Nanobody edits against an HPt domain-containing protein from Acidobacteriota

Target sequence: MATDPDSGLRGEDPADSRLDLDVMDQLLGLDDGEVGLLEEMLGLYKEDTPGRIEAIGVALAEGDMAEMADVAHAVKGSAGTMGAPKVRAVAALLEGGGRQGKWEAPAGELLERLKAAYGESVAALEAFVAARKAG

Starting nanobody, numbered sequentially along the chain: QVQLQESGGGLVQAGGSLRLSCAASGNTSSIVLNGWYRQAPGKEREFVAGIVREKTKYADSVKGRFTISRDNAKNTVYLQMNSLKPEDTAVYYCAALDLDESELYWGQGTQVTVSS

Co-folded model of the target and the binder:
């Protein structure tokens, strides 16, 4: 059975799932539709999040589930603020696993998913900002 | 977890100056944006000035007249308002955005009235 991988008109646009558009509207509203403050906040997100993801991995390897959950909580929060729903969702699963022992998937798998989601979120956020600076 | 308290509003004649203060208390460790907004009667709340790290932004209507600044030692954000005009009359709100907690905090507002 043939599929049409380029049928963006059928609602399979990955950009819609990478950014929460209601959050993006709120962020644009911070300075009346300009992106200057959003761009600075994106800078802070990019400065902080890789080290937090690494710290989650270290805490998992050491068996420090409380520390892992605390760091995952910060990643979840900042991803929510920046409109990155996949990052937020995976960070929430890591936090829940660490605090409650309820694992939706193995922790190592969740960590790899978190890394991938973060990379996608940065690409999407950078494209979002770049498009509005050009326009 | 964060409380914001504005002060410095009041009645002033056109051409005059006021300095608004916004004191923050609670856990401010992940506050990344501080801002001032205003709302005149019957109008939508509008952006006045904001600061993230060292970058400041101003609404066109206040540029050159208003200055936002932050004193991290006092956890206080200021809005210096010079050359005030009657159209600056509004309730002024300070805001703080907490990146890690996904919270946008608002003060209760301070009235600024500029008489002609």
């Amino acid at each position: 059975m043939a599929t049409d991988p380029d049928s963006g008109l059928r609602g399979e646009d990955p950009a819609d799932s990478r950014l929460d558009l209601d959050v993006m509207d709120q962020l644009l509203g911070l300075d009346d539709g300009e992106v200057g403050l959003l761009e600075e906040m994106l800078g802070l997100y990019k400065e902080d999040t890789p080290g937090r993801i690494e710290a989650i991995g270290v805490a998992l390897a050491e068996g420090d589930m409380a520390e892992m959950a605390d760091v995952a909580h910060a990643v979840k929060g900042s991803a929510g603020t920046m409109g990155a729903p996949k990052v937020r969702a995976v960070a929430a699963l890591l936090e829940g696993g660490g605090r409650q022992g309820k694992w939706e998937a193995p922790a190592g798998e969740l960590l790899e998913r978190l890394k991938a989601a973060y990379g996608e979120s940065v690409a999407a956020l950078e494209a979002f900002v770049a498009a509005r600076k050009a326009g | 977890q964060v409380q914001l308290q504005e002060s410095g509003g009041g009645l002033v004649q056109a051409g005059g100056s006021l300095r608004l203060s916004c004191a923050a208390s609670g856990n401010t460790s992940s506050i990344v944006l501080n801002g001032w907004y205003r709302q005149a009667p019957g109008k939508e709340r509008e952006f006045v000035a904001g600061i993230v790290r060292e970058k400041t932004k101003y609404a066109d209507s206040v540029k050159g007249r208003f200055t936002i600044s932050r004193d991290n030692a006092k956890n206080t954000v200021y809005l210096q308002m010079n050359s005030l005009k009657p159209e600056d009359t509004a309730v002024y709100y300070c805001a703080a955005l907490d990146l890690d907690e996904s919270e946008l905090y608002w003060g209760q507002g301070t009235q600024v009235t500029v008489s002609s």

All structures and binding outcomes here come from computation rather than experiment.

1. Arg53 to Phe together with Ser102 to Asn is likely a major setback relative to the starting design, our first reference. Arg53 in CDR2 forms salt bridges with target Glu40 and Glu47, while Ser102 in CDR3 hydrogen-bonds to target Gly77 and Thr81. The variant cannot be placed reliably on the target. Losing the charge pairing may matter, but the edits' effects cannot be separated.

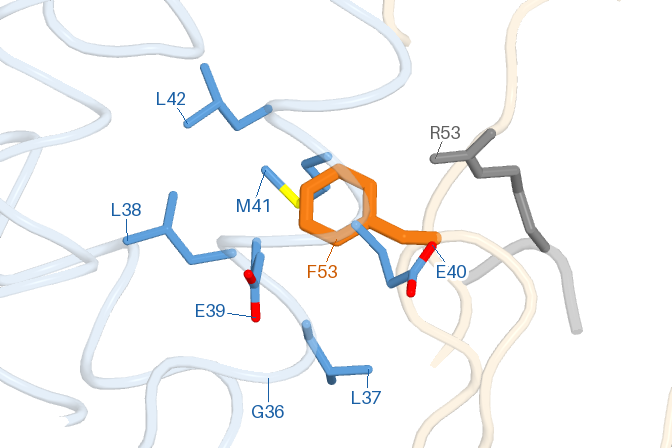
Arg53 to Phe, overlaid on the reference pose near target Leu37, Glu40 and Met41, with the old side chain gray, the new one orange and target residues blue. Here and below, any dashes link polar atoms that lie close in one sampled model; the text counts only contacts that most of the models share.

2. For predicted binding to the target, Asp98 to Lys is harmful. Either side chain at this CDR3 position only grazes target Thr81. Nearby, binder Ser102 loses a hydrogen bond to Thr81, so the charge reversal may disturb the loop indirectly.

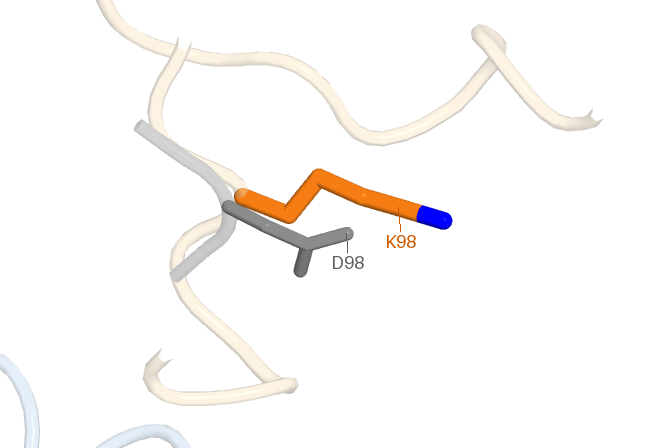
Asp98 to Lys, with no target residue close enough to be drawn.

3. Val52 to Tyr is expected to weaken binding severely. The compact CDR2 valine sits against target Leu37, Glu40 and Met41, and the tyrosine variant has no dependable bound pose. An aromatic ring is probably too bulky for that space.

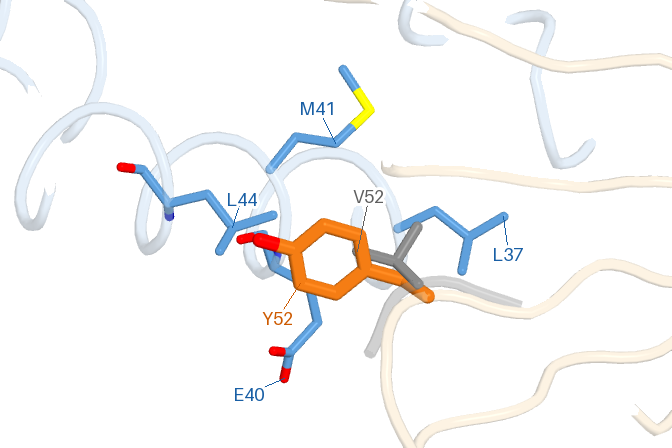
Val52 to Tyr, overlaid on the reference pose beside target Leu37, Glu40, Met41 and Leu44.

4. Predicted consequence of Arg53 to Gln: strengthened binding. Glutamine gives up the salt bridges to target Glu40 and Glu47 but still rests on Leu44. Meanwhile, binder Lys57 gains a salt bridge with target Asp31, and framework Tyr37 settles against target Leu30. Those gains may outweigh the loss, and this variant becomes the reference.

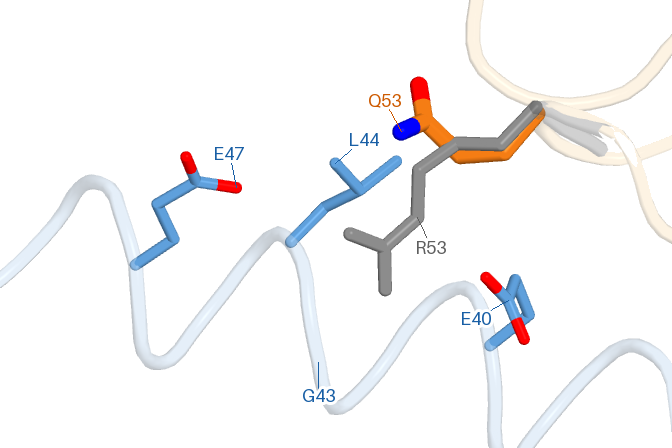
Arg53 to Gln beside target Glu40, Leu44 and Glu47.

5. The binder is changed by Gly50 to Asp, and what follows for modelled binding is heavy impairment. This CDR2 glycine just brushes target Leu37, whereas aspartate puts a negative charge near target Asp31. Binder Leu33 and Val52 also lose touch with target Met41. Repulsion and added bulk plausibly unseat the hydrophobic contacts.

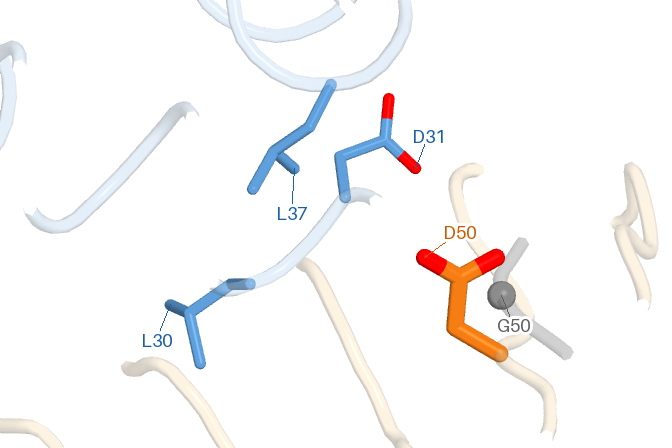
Gly50 to Asp near target Leu30, Asp31 and Leu37.

6. If the binder is given Leu99 to Trp, it is expected to bind the target better. The CDR3 leucine contacts target Ser78, Thr81 and Met82, with backbone hydrogen bonds to Ser78 and Thr81. Tryptophan keeps all of that, extends to Met41, Leu44 and Tyr45, and hydrogen-bonds to Asp48. Its broad ring and NH donor seem well matched to a largely hydrophobic patch with an acidic edge. The reference now carries Gln53 and Trp99.

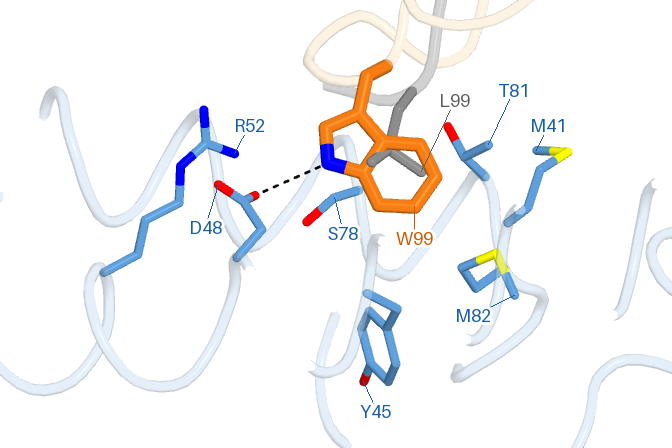
Leu99 to Trp among target Met41, Tyr45, Asp48, Ser78, Thr81 and Met82.

7. Val52 to Leu combined with Trp99 to His is likely a large step backward. Leu52 keeps the contacts with target Glu40 and Met41 and adds Leu44. His99, however, contacts only target Gly77 and Thr81, giving up the hydrophobic patch and the hydrogen bonds to Asp48 and Ser78. The smaller, more polar ring is the obvious suspect, though neither edit is tested alone.

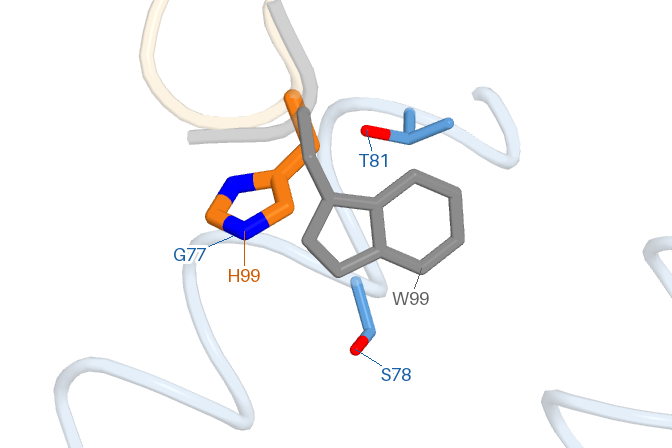
Trp99 to His near target Gly77, Ser78 and Thr81, with the old binder overlaid on the new pose.

8. For binding to the target, Lys55 to Tyr is predicted to be inconsequential. In the reference, this CDR2 lysine lies against target Glu40 without a salt bridge. Tyrosine spreads onto Gly36 and Leu37 as well, while binder Val32 loses contact with target Leu44. The changes may roughly cancel, and Lys55 stays.

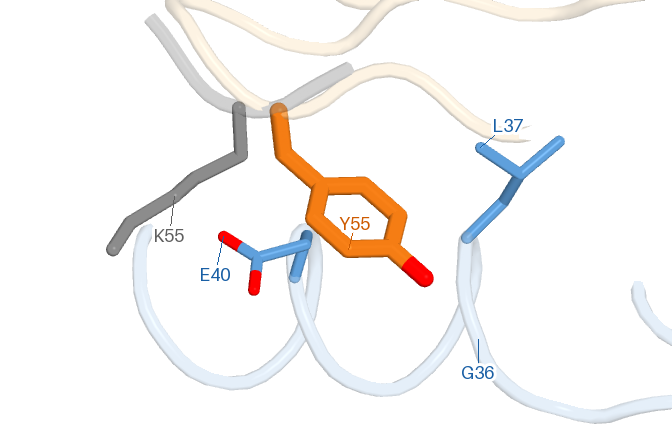
Lys55 to Tyr beside target Gly36, Leu37 and Glu40.

9. Leu104 to Tyr is expected to leave binding about as it is. The CDR3 leucine only skims target Leu30, while tyrosine lies against both Gln26 and Leu30. There seems to be room for a ring but little reward for it, and the reference keeps Leu104.

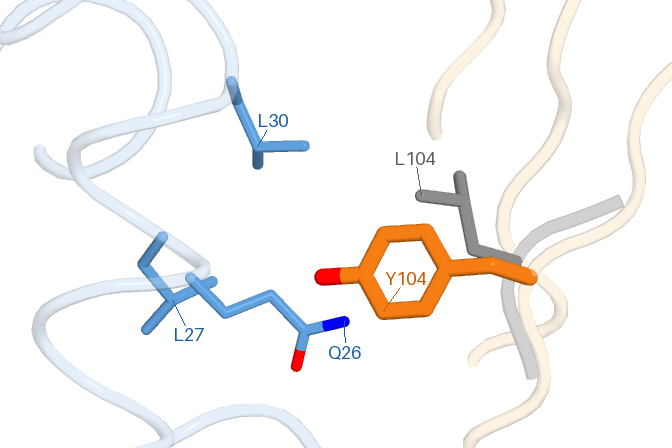
Leu104 to Tyr near target Gln26, Leu27 and Leu30.

10. Computed consequence of Asp100 to Ser: weakened binding. The CDR3 aspartate forms a salt bridge with target Arg52 and contacts Ala74, whereas serine merely grazes Gly77. Binder Trp99 also loses its hydrogen bonds to target Asp48 and Ser78, and binder Glu101 loses its bond to target His73. The salt bridge probably holds this whole stretch of loop in place.

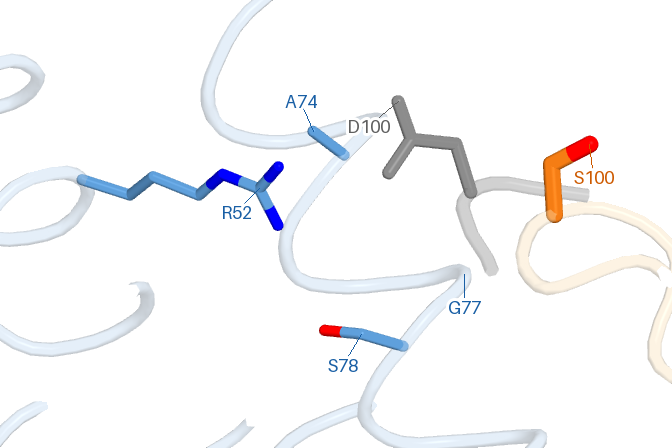
Asp100 to Ser near target Arg52, Ala74, Gly77 and Ser78.

11. The binder is changed by Leu33 to Glu, and the predicted result is sharply impaired binding. This CDR1 leucine nestles against target Leu37 and Met41, and glutamate retains only Leu37. Framework Phe47 also comes away from target Asp31 and Leu37. Placing a carboxylate against this greasy surface is probably costly, since it must shed water with no positive partner to compensate.

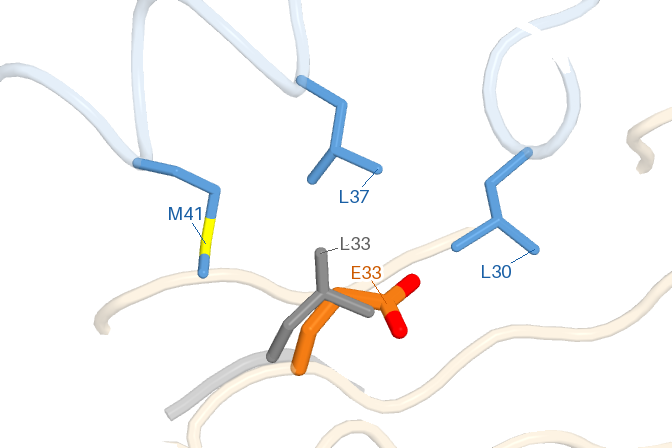
Leu33 to Glu beside target Leu30, Leu37 and Met41.

12. If the binder is given Gln53 to Arg and Lys57 to Arg, it is predicted to bind more tightly. Gln53 contacts target Leu44 and hydrogen-bonds to Glu47; Arg53 restores the salt bridges with Glu40 and Glu47 and adds a hydrogen bond to the Glu40 backbone. Also in CDR2, Lys57 lies along target Gly36, Leu37 and Glu40, whereas Arg57 contacts Asp31, Glu34 and Leu37, pairing its charge with Asp31. Arginines plausibly suit this acidic surface, but neither edit can take the credit alone, especially as glutamine beat arginine at 53 in variant 4. Both edits join Trp99 in the reference.

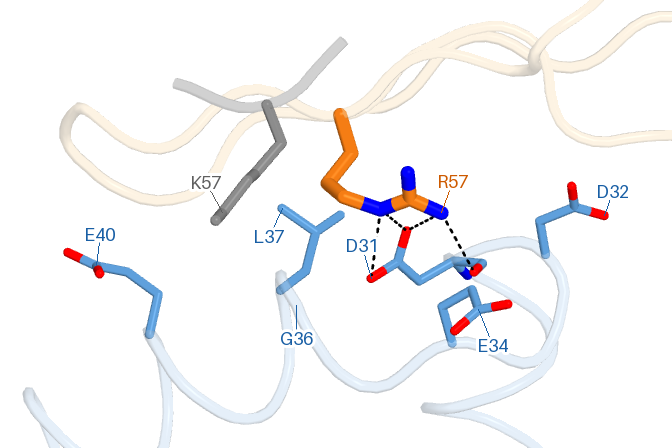
Lys57 to Arg near target Asp31, Glu34, Leu37 and Glu40.

13. Ser102 to Arg is likely a serious setback. Serine fits against target Gly77 and Gly80 and hydrogen-bonds to the Thr81 backbone. Arginine bonds to the Gly80 backbone instead and leaves Gly77, while binder Trp99 loses its hydrogen bond to target Asp48. The glycines let the binder come very close to this helix, so a long side chain may push CDR3 out of position.

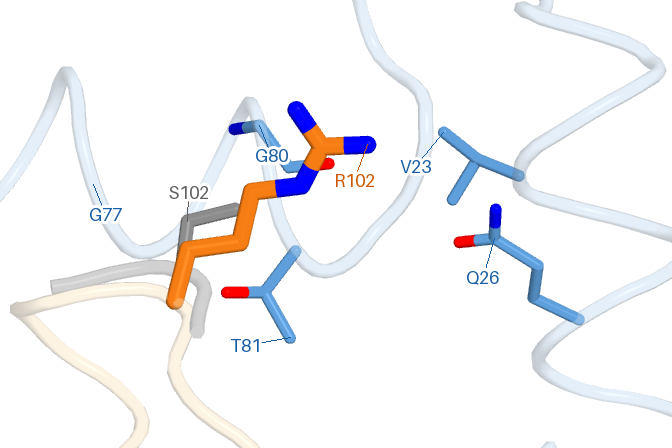
Ser102 to Arg near target Gln26, Gly77, Gly80 and Thr81.

14. For binding to the target, Arg53 to Tyr is computed to be very harmful. Arginine engages target Glu40, Leu44 and Glu47, but tyrosine makes no lasting contact, and binder Trp99 slips off target Met41. Since neutral glutamine does well here, lost charge is unlikely to be the whole explanation. The site seems to prefer a flexible polar chain to a rigid ring, which would also fit the phenylalanine in variant 1.

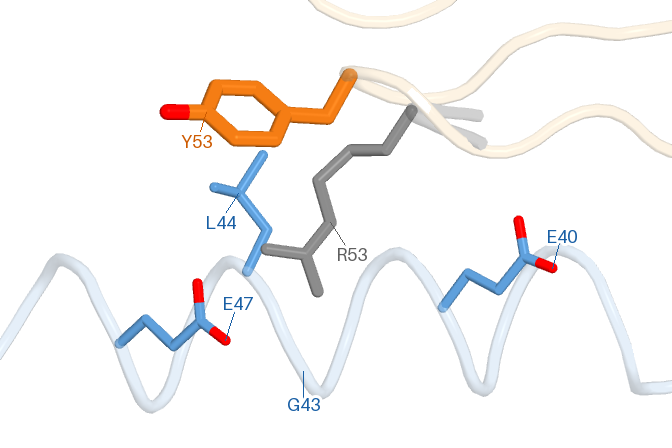
Arg53 to Tyr beside target Glu40, Leu44 and Glu47.

15. Leu104 to Val is expected to weaken binding greatly. In the current reference, leucine rests on target Leu30, which the shorter valine does not reliably reach. Binder Arg53 also loses its salt bridge and hydrogen bond to target Glu40. As tyrosine was tolerated earlier, reach may be what matters, though the local contacts hardly explain so large a drop.

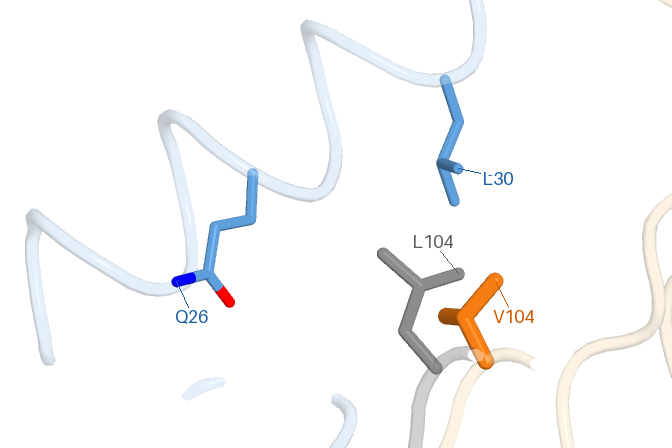
Leu104 to Val near target Gln26 and Leu30.

16. Modelled consequence of Ser102 to Gly: weakened binding. Serine's close fit and hydrogen bond give way to glancing contact with target Gly77 and Thr81, and binder Trp99 loses its backbone hydrogen bond to Thr81. Glycine probably leaves the loop too loose. Taken with the arginine result, this suggests a need for a small polar side chain.

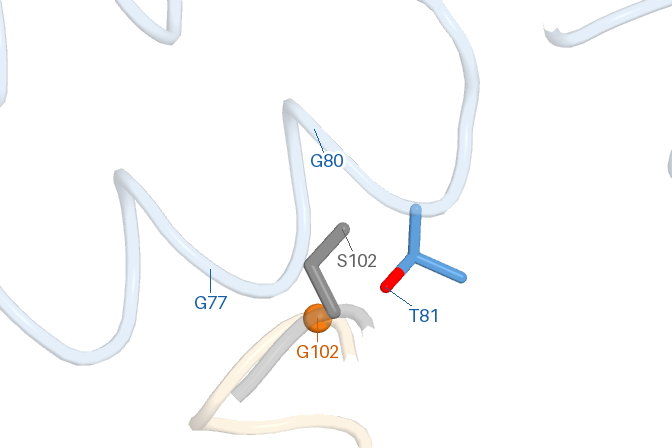
Ser102 to Gly near target Gly77, Gly80 and Thr81.

The best design overall is variant 12, which is predicted to bind far better than the start, with a confidently modelled interface. Because position 53 returns to arginine, its only net edits are Lys57 to Arg and Leu99 to Trp.

Final sequence: QVQLQESGGGLVQAGGSLRLSCAASGNTSSIVLNGWYRQAPGKEREFVAGIVREKTRYADSVKGRFTISRDNAKNTVYLQMNSLKPEDTAVYYCAALDWDESELYWGQGTQVTVSS

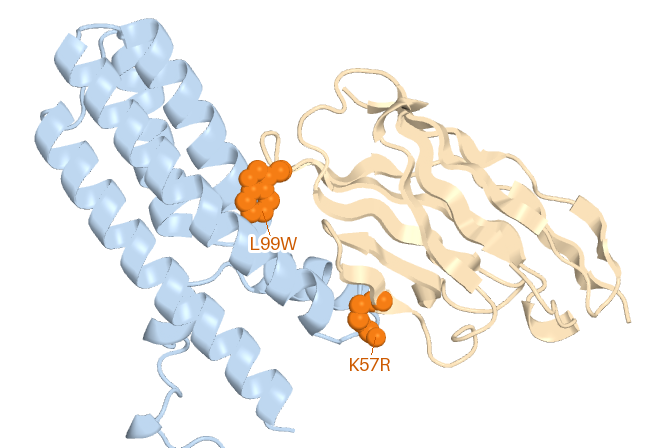
The final complex, with the target pale blue, the binder pale orange and the side chains that differ from the start shown as orange spheres.

For this target, the predictions favor a hydrophobic center bordered by matched charges. Binder Trp99 covers target Met41, Leu44, Tyr45 and Met82 while hydrogen-bonding to Asp48. Binder Leu33 and the compact Val52, supported by framework Tyr37 and Phe47, cover the surface around target Leu30 and Leu37, and position 104 needs enough length to reach Leu30. At the edges, the preferred design sets Arg53 against target Glu40 and Glu47, Arg57 against target Asp31, and Asp100 against target Arg52, although glutamine also serves at 53. The small, polar Ser102 suits the target helix at Gly77 to Thr81.

On the binder, the predictions argue against acidic side chains at 33 or 50, aromatic rings at 52 or 53, lysine at 98, serine at 100, valine at 104, and either arginine or glycine at 102. Tyrosine at 55 or 104 adds contact but brings no clear predicted benefit.